# Notebook: a nanobody against an XRE-family HTH transcriptional regulator

The target is a transcriptional regulator with an XRE-family HTH domain, from Sphingobacteriaceae; the sequence may be one domain of it.

Target sequence: MAAIEQYVIDFVIKLRDKHNLNQEDIATILGVKRTFITNVESAKNRAKYNLSHIDKLADHFGISPKDFLPEKSLIKE

Starting nanobody, the first parent sequence (both chains are numbered sequentially): EVQLVESGGGLVQTGDSLRLSCAASGSIFRFDTMAWFRQAPGKQRELVARVTFNGRTNYADFAKVRFTISRDTAKQTVYLQMSSLRPEDTAVYYCAVVRGLADYWGQGTQVTVSS

Structure prediction before any mutation:
Amino acid sequence: MAAIEQYVIDFVIKLRDKHNLNQEDIATILGVKRTFITNVESAKNRAKYNLSHIDKLADHFGISPKDFLPEKSLIKE
Amino acid sequence: EVQLVESGGGLVQTGDSLRLSCAASGSIFRFDTMAWFRQAPGKQRELVARVTFNGRTNYADFAKVRFTISRDTAKQTVYLQMSSLRPEDTAVYYCAVVRGLADYWGQGTQVTVSS
Repeated sequence: MAAIEQYVIDFVIKLRDKHNLNQEDIATILGVKRTFITNVESAKNRAKYNLSHIDKLADHFGISPKDFLPEKSLIKE
Repeated sequence: EVQLVESGGGLVQTGDSLRLSCAASGSIFRFDTMAWFRQAPGKQRELVARVTFNGRTNYADFAKVRFTISRDTAKQTVYLQMSSLRPEDTAVYYCAVVRGLADYWGQGTQVTVSS
């Protein structure tokens, strides 16, 4: 799992916890099955959010899609 | 911008009930979570209750039995019904809107419960 993909996943977890929402609520917002969210958040995870998912979440929560991403690249030298 | 105005605070006696109101104005997203916090003198601000856009509530332990949060989305208003008030409930009560990871606060309303 690339660091930036995990950063996005961690941000979404923080976001839903801040609003007292569960995985099913995120699935409803994105129009996906709850199992997709479960797989994304799983430690054995190969699923990840795409840009369309990020844009939908940003719209729903009234924030910028940029807020889901780190200020700087997470690639180490 | 979001502006929040709390009302309904005051001086009451132990055992009384009180209903706080918070009117939101300006731009509010229909999916914002709304909350009540309180801060007693010399203490940190603490969550009392929150309600999500889909009606799910979460209460602090001290509030679970005696307080009820509700919202009227048509009026952009959130309420806190407080019953069986005790002196330790004395605090400034703040309305909050949660947008993304940010909190937006009202100016607060004082609730004082005398013995």

Every structure and every outcome below is a structure prediction model's view of the interface, not a laboratory measurement.

## 1. G to L at position 100

G100 sits in the binder's CDR3, where its backbone hydrogen-bonds to target H19. The mutation puts a bulky, greasy side chain where glycine has none. It is computed to be strongly unfavorable, far below the parent sequence, which stays in place. The model no longer settles on a trustworthy placement for L100. A likely reason is that the added side chain crowds a spot where the backbone itself lies close to the target.

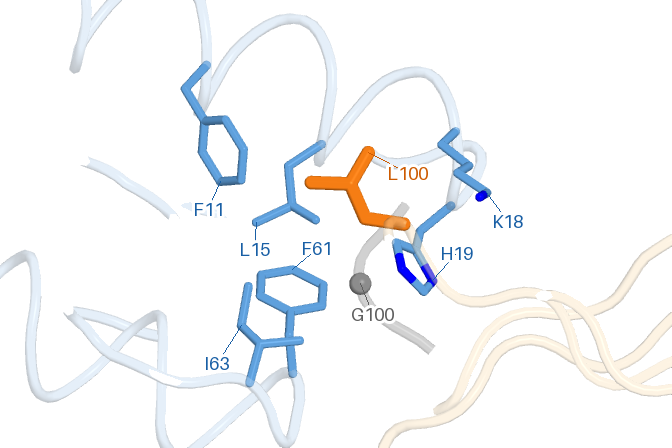
Close-up of G to L at position 100, old side chain gray and new one orange, with target residues F11, L15, K18, H19, F61 and I63 in blue. Throughout, dashed lines are the polar contacts of just the one model drawn; the description keeps to bonds found in a majority of the models.

## 2. F to D at position 29, D to M at position 103

In CDR1, F29 packs against target G62. In CDR3, D103 forms a salt bridge with target K18. This candidate replaces an aromatic ring with a negative charge at 29, and a negative charge with a neutral side chain at 103. Predicted binding is weaker, and the parent sequence is kept. Neither new residue is placed with confidence. Both changes remove chemistry that suited the parent's contacts, but the pair cannot show which one matters more.

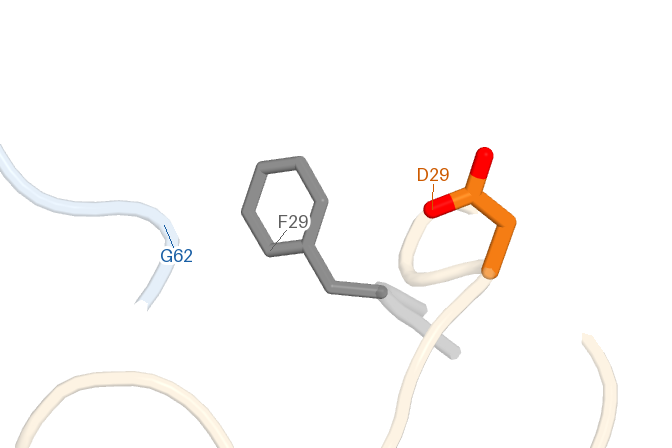
Close-up of F to D at position 29, with target residue G62.

## 3. R to Q at position 50, L to Y at position 101

R50, in CDR2, hydrogen-bonds through its side chain to the backbone of target K18 and packs on N20. L101, in CDR3, rests among target F11, K14, L15 and K18. The candidate gives 50 a shorter, uncharged side chain and 101 a larger ring with a hydroxyl. It scores far below the parent sequence, which remains. The model offers no reliable position for either new residue. Losing arginine's charge and reshaping the leucine contact could both contribute; the two effects are not separated.

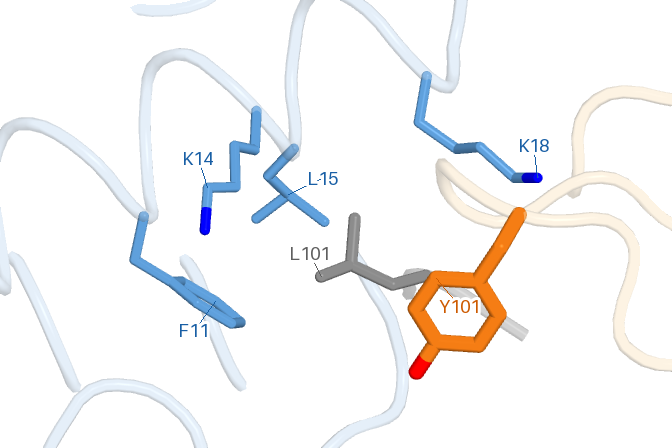
Close-up of L to Y at position 101, the variant laid onto the earlier design's pose, with target residues F11, K14, L15 and K18.

## 4. D to Y at position 32, T to L at position 52

D32, in CDR1, has no steady contact with the target. T52, in CDR2, packs on target L21. The mutations bring in an aromatic ring and a greasier side chain. Predicted binding is stronger, so Y32 and L52 both carry forward into a new parent sequence. L52 still packs on L21, while Y32 only grazes F61. Elsewhere, R50 now hydrogen-bonds to N20, F53 reaches D25, and the R99 side chain hydrogen-bonds to the backbone of G62, though T33 no longer packs on H19. Leucine probably suits L21 better than threonine does, but the gain belongs to the pair.

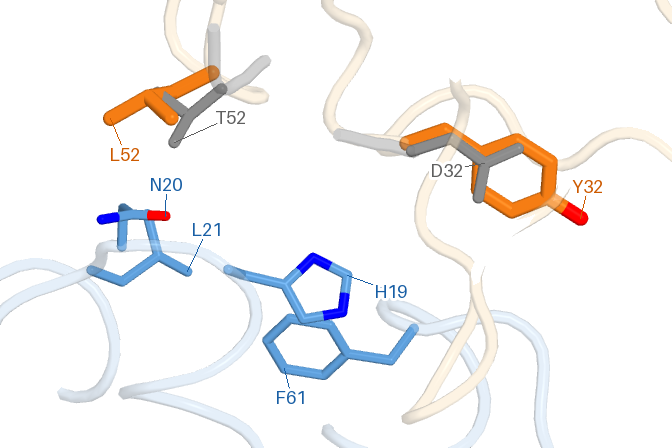
Close-up of T to L at position 52 and D to Y at position 32, with target residues H19, N20, L21 and F61.

## 5. G to D at position 100

In the new parent sequence, the G100 backbone hydrogen-bonds to H19 and also to the backbone of target F61. Aspartate adds a short, negatively charged side chain. The candidate is computed to be far less favorable, and the parent stands. D100 has no dependable pose. Even a fairly small side chain seems hard to accommodate here, and the charge may add to the problem.

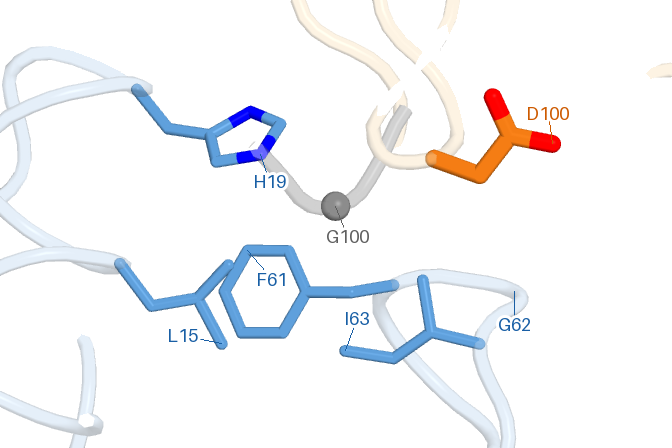
Close-up of G to D at position 100, with target residues L15, H19, F61, G62 and I63.

## 6. G to P at position 100

The same glycine, with the same backbone bonds to H19 and F61, becomes proline, whose ring restricts the backbone. Predicted binding is much weaker, leaving the parent sequence unchanged. The model cannot place P100 with confidence. Proline adds bulk and takes away glycine's flexibility, and either could disturb the paired backbone contacts.

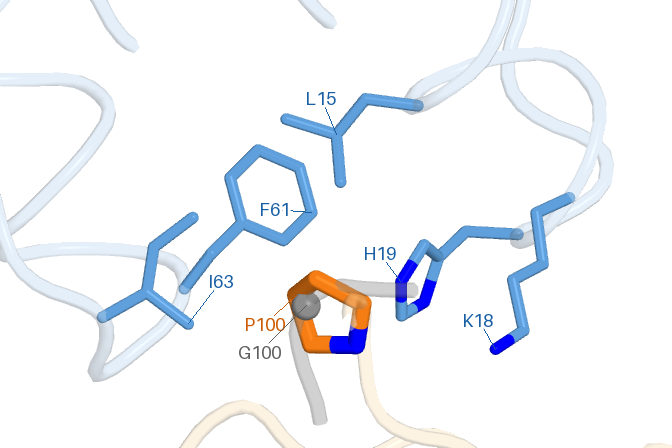
Close-up of G to P at position 100, with target residues L15, K18, H19, F61 and I63.

## 7. L to V at position 101

L101 lies against F11, K14, L15 and K18, mostly through greasy contact. Valine is also greasy but shorter. Despite that modest change, the candidate scores far below the parent sequence, which is retained. V101 receives no convincing placement. The likely reason is size: valine has less surface to fill the space that leucine occupies between these target side chains.

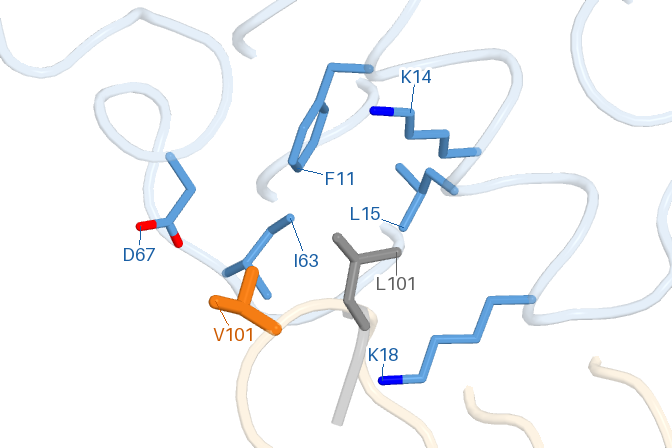
Close-up of L to V at position 101, with target residues F11, K14, L15, K18, I63 and D67.

## 8. G to M at position 100

Methionine offers a long, flexible, uncharged side chain in place of G100, whose backbone bonds to H19 and F61. The mutation is computed to be highly unfavorable, and the parent sequence continues. No stable position emerges for M100. Flexibility apparently does not make up for having a side chain at this close approach.

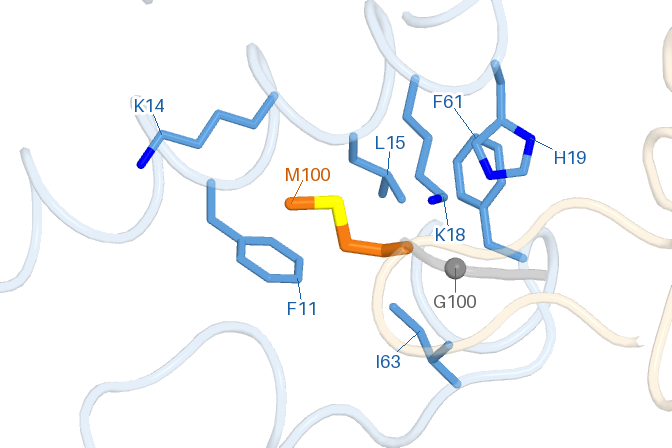
Close-up of G to M at position 100, with target residues F11, K14, L15, K18, H19, F61 and I63.

## 9. A to R at position 102

A102, near the end of CDR3, makes no steady contact with the target. Arginine makes this position long and positively charged. The candidate scores above the parent sequence, so R102 is carried forward. R102 itself makes no steady target contact either. L52 gains packing on N20, while F53 loses its packing on D25. These small shifts do not explain the improvement, and the cause stays open.

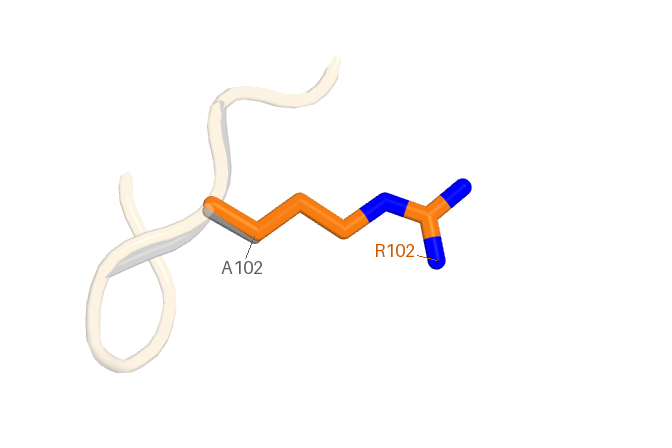
Close-up of A to R at position 102, with no target residue close enough to be drawn.

## 10. R to Y at position 56

R56, in CDR2, forms a salt bridge with target D25, which also takes a hydrogen bond from neighboring N54. Tyrosine removes the positive charge. Predicted binding falls sharply, and the parent sequence holds. Y56 finds no steady contact, and the N54 bond to D25 disappears as well. An acidic partner such as D25 plausibly calls for a positive side chain, which tyrosine cannot supply.

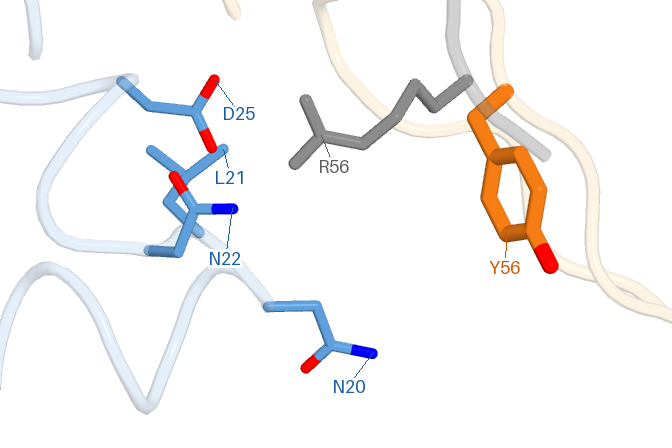
Close-up of R to Y at position 56, with target residues N20, L21, N22 and D25.

## 11. F to Y at position 31

F31, in CDR1, packs on target H60. Tyrosine keeps the ring and adds a hydroxyl. Predicted binding is essentially unchanged, so the mutation is not adopted. Y31 packs on H60 just as F31 does. The shared aromatic ring probably accounts for the similar result, with the hydroxyl finding no new partner.

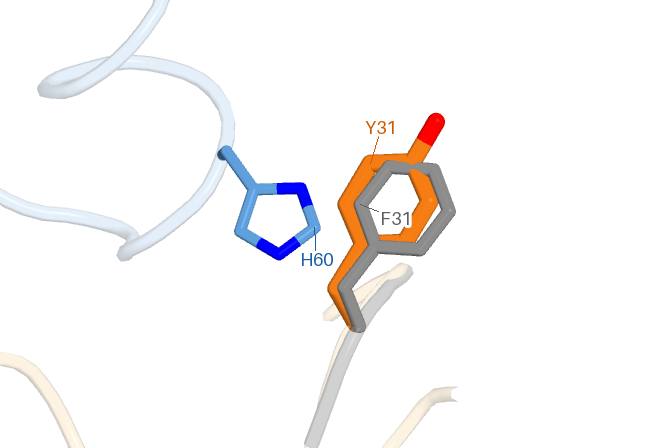
Close-up of F to Y at position 31, with target residue H60.

## 12. R to G at position 30

R30, in CDR1, lies at the edge of the interface, only grazing target D59. Glycine removes the whole side chain. The candidate is computed to be unfavorable, and the parent sequence remains. G30 makes only slight contact with D59, H60 and G62. Loss of a positive charge near acidic D59 is a reasonable explanation, though the original contact is weak.

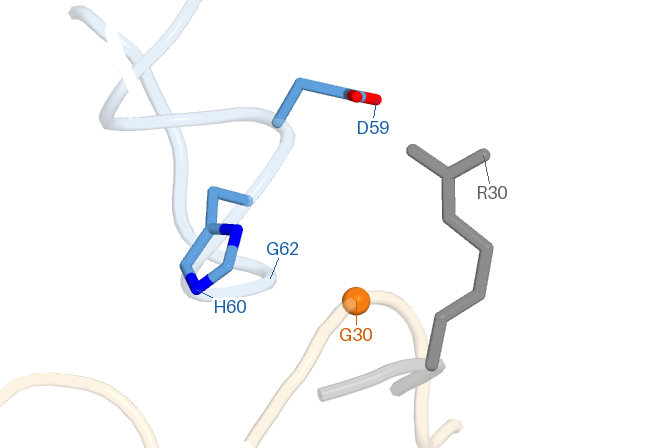
Close-up of R to G at position 30, the old binder laid onto the new pose, with target residues D59, H60 and G62.

## 13. F to L at position 29, L to R at position 101

F29 packs on G62, and L101 packs among F11, K14, L15 and K18. The first mutation trades a ring for a smaller greasy side chain; the second trades a greasy side chain for a long, charged one. Together they score far below the parent sequence, which is kept. Neither residue has a credible pose. A positive charge beside K14 and K18 is likely unwelcome, but the share owed to position 29 is unknown.

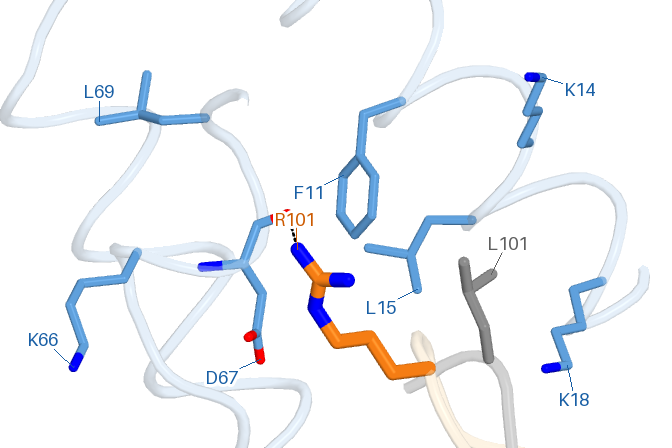
Close-up of L to R at position 101, with target residues F11, K14, L15, K18, K66, D67 and L69.

## 14. G to L at position 100

This mutation returns in a parent sequence that now carries Y32, L52 and R102. G100 still bonds through its backbone to H19 and F61. Predicted binding is again far weaker, and the parent sequence is untouched. L100 is still not placed with confidence. The changes made elsewhere evidently do not create room for a leucine side chain.

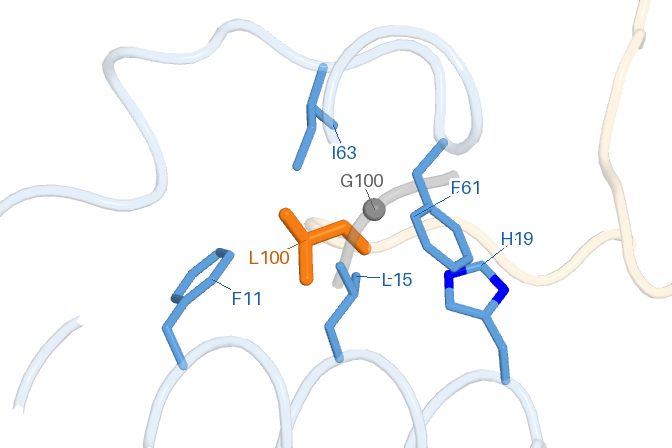
Close-up of G to L at position 100 in the later parent sequence, with target residues F11, L15, H19, F61 and I63.

## 15. R to F at position 50

R50 both hydrogen-bonds to and packs on target N20. Phenylalanine can pack, but its side chain cannot hydrogen-bond in the same way. The candidate lands far below the parent sequence, which stays. F50 does keep packing on N20, and L52 packs on L21. Contact alone therefore seems insufficient; the lost polar, charged group is the likelier cause.

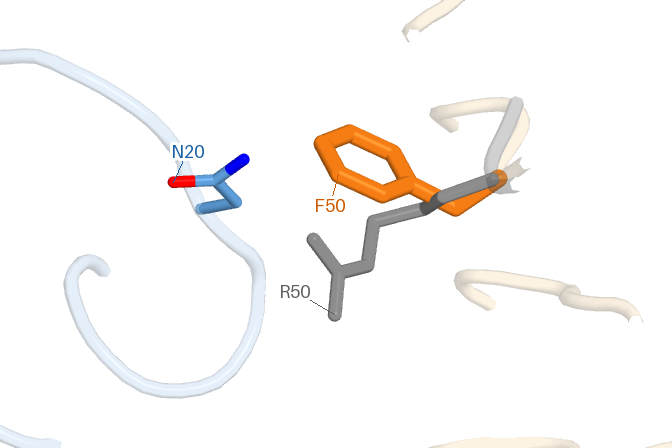
Close-up of R to F at position 50, with target residue N20.

## 16. I to T at position 28

Binder residue I28, at the start of CDR1, has no steady target contact. Threonine is smaller and more polar. Predicted binding is stronger, and T28 joins the parent sequence. T28 does not touch the target either, but next door F29 gains packing on H60 and F61, and T33 hydrogen-bonds to H19. The benefit is probably indirect, through these neighbors, although the contacts cannot show how.

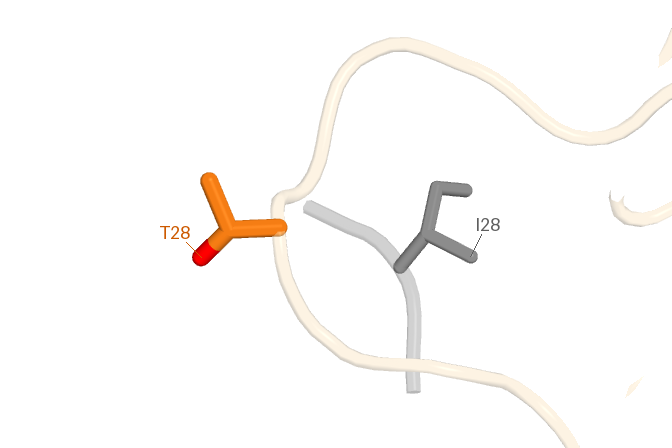
Close-up of I to T at position 28, with no target residue close enough to be drawn.

## 17. F to V at position 53, R to K at position 56

F53, in CDR2, packs broadly on target L21, D25, T28, I29 and H60, while R56 holds its salt bridge with D25. The mutations shorten the first side chain and swap one positive charge for another. The pair is computed to be unfavorable, and the parent sequence persists. K56 keeps the salt bridge, but V53 touches only H60 and F61. R30 gains a salt bridge with D59 and F31 packs on F61 and G62, while F29 loses H60, F61 and G62. The smaller side chain at 53 is a plausible cause, though not an isolated one.

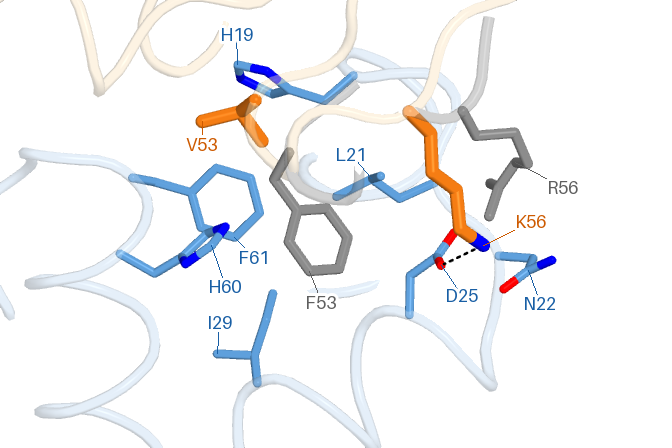
Close-up of F to V at position 53 and R to K at position 56, with target residues H19, L21, N22, D25, I29, H60 and F61.

## 18. D to I at position 103

D103 forms a salt bridge with K18. Isoleucine is greasy and uncharged. The candidate scores far below the parent sequence, which is retained. I103 still packs on K18, but the salt bridge is gone, and F29 loses its packing on H60, F61 and G62. Losing the negative charge opposite a lysine is the simplest explanation.

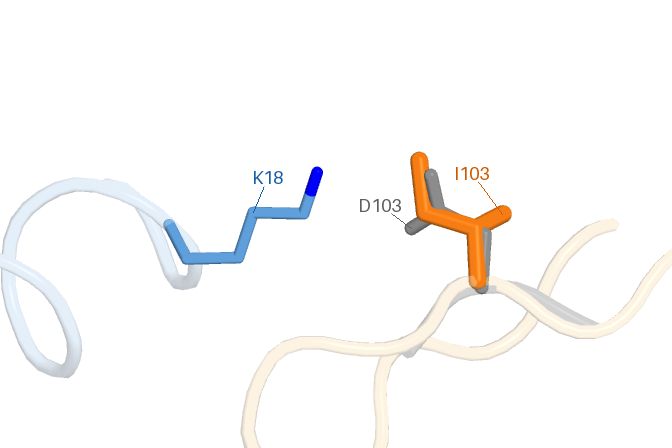
Close-up of D to I at position 103, with target residue K18.

## 19. Y to V at position 32, G to R at position 100

Y32 packs on H60, and G100 makes its backbone bonds to H19 and F61. Valine removes the ring at 32, while arginine adds a long, positive side chain at 100. Predicted binding is far weaker, and the parent sequence stands. V32 packs on H19 and F61. R100 keeps the backbone bond to H19, packs on I63 and D67, and gains a salt bridge with D67, but the backbone bond to F61 is lost. N58 also loses its hydrogen bond to N20, and R99 its packing on G62. The new salt bridge apparently does not repay these losses, which the two mutations share.

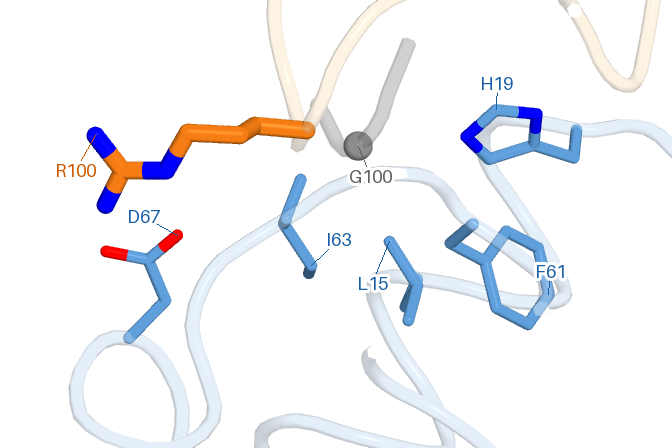
Close-up of G to R at position 100, with target residues L15, H19, F61, I63 and D67.

## Final sequence

The best design is the last parent sequence, carrying T28, Y32, L52 and R102. Its predicted binding is far stronger than that of the starting nanobody, and its modelled interface is confident.

Final nanobody: EVQLVESGGGLVQTGDSLRLSCAASGSTFRFYTMAWFRQAPGKQRELVARVLFNGRTNYADFAKVRFTISRDTAKQTVYLQMSSLRPEDTAVYYCAVVRGLRDYWGQGTQVTVSS

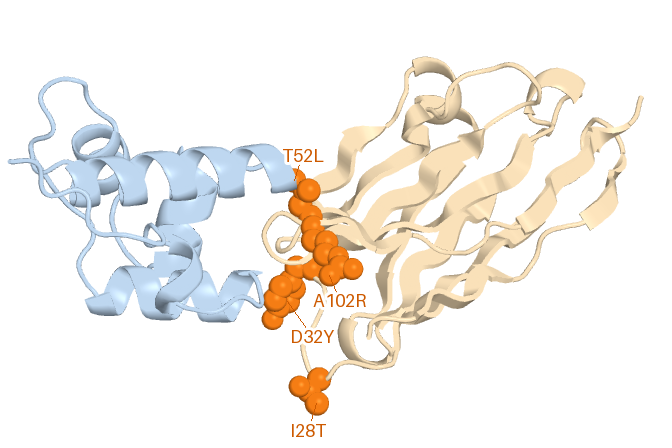
The whole final complex, target pale blue and binder pale orange, with the side chains that differ from the start as orange spheres.

## What this target wants from a binder

The predictions favor a CDR3 that comes in close. Position 100 should stay glycine: leucine, aspartate, proline and methionine each fare far worse alone, as does arginine alongside a second change. Next to it, position 101 favors leucine against F11, K14, L15 and K18. Valine alone is much worse, and tyrosine and arginine also fail, though in combinations. Position 103 wants a negative charge facing K18.

In CDR2, the predictions favor arginine at 50, near N20, and a positive charge at 56 to pair with D25. Lysine at 56 preserves that salt bridge, but its own effect is untested. A greasy side chain at 52 suits L21, and a large aromatic at 53 seems useful, though both lessons come from paired mutations.

In CDR1, an aromatic at 31 serves against H60, with or without a hydroxyl. Phenylalanine at 29 looks worth keeping near H60, F61 and G62, and tyrosine at 32 looks helpful, but neither is tested alone. Arginine at 30 is favored near D59. Threonine at 28 and arginine at 102 improve the prediction without touching the target, a reminder that contacts do not account for everything.

The main things to avoid are side chains at 100, a shortened or charged residue at 101, and the loss of the charges that face K18 and D25.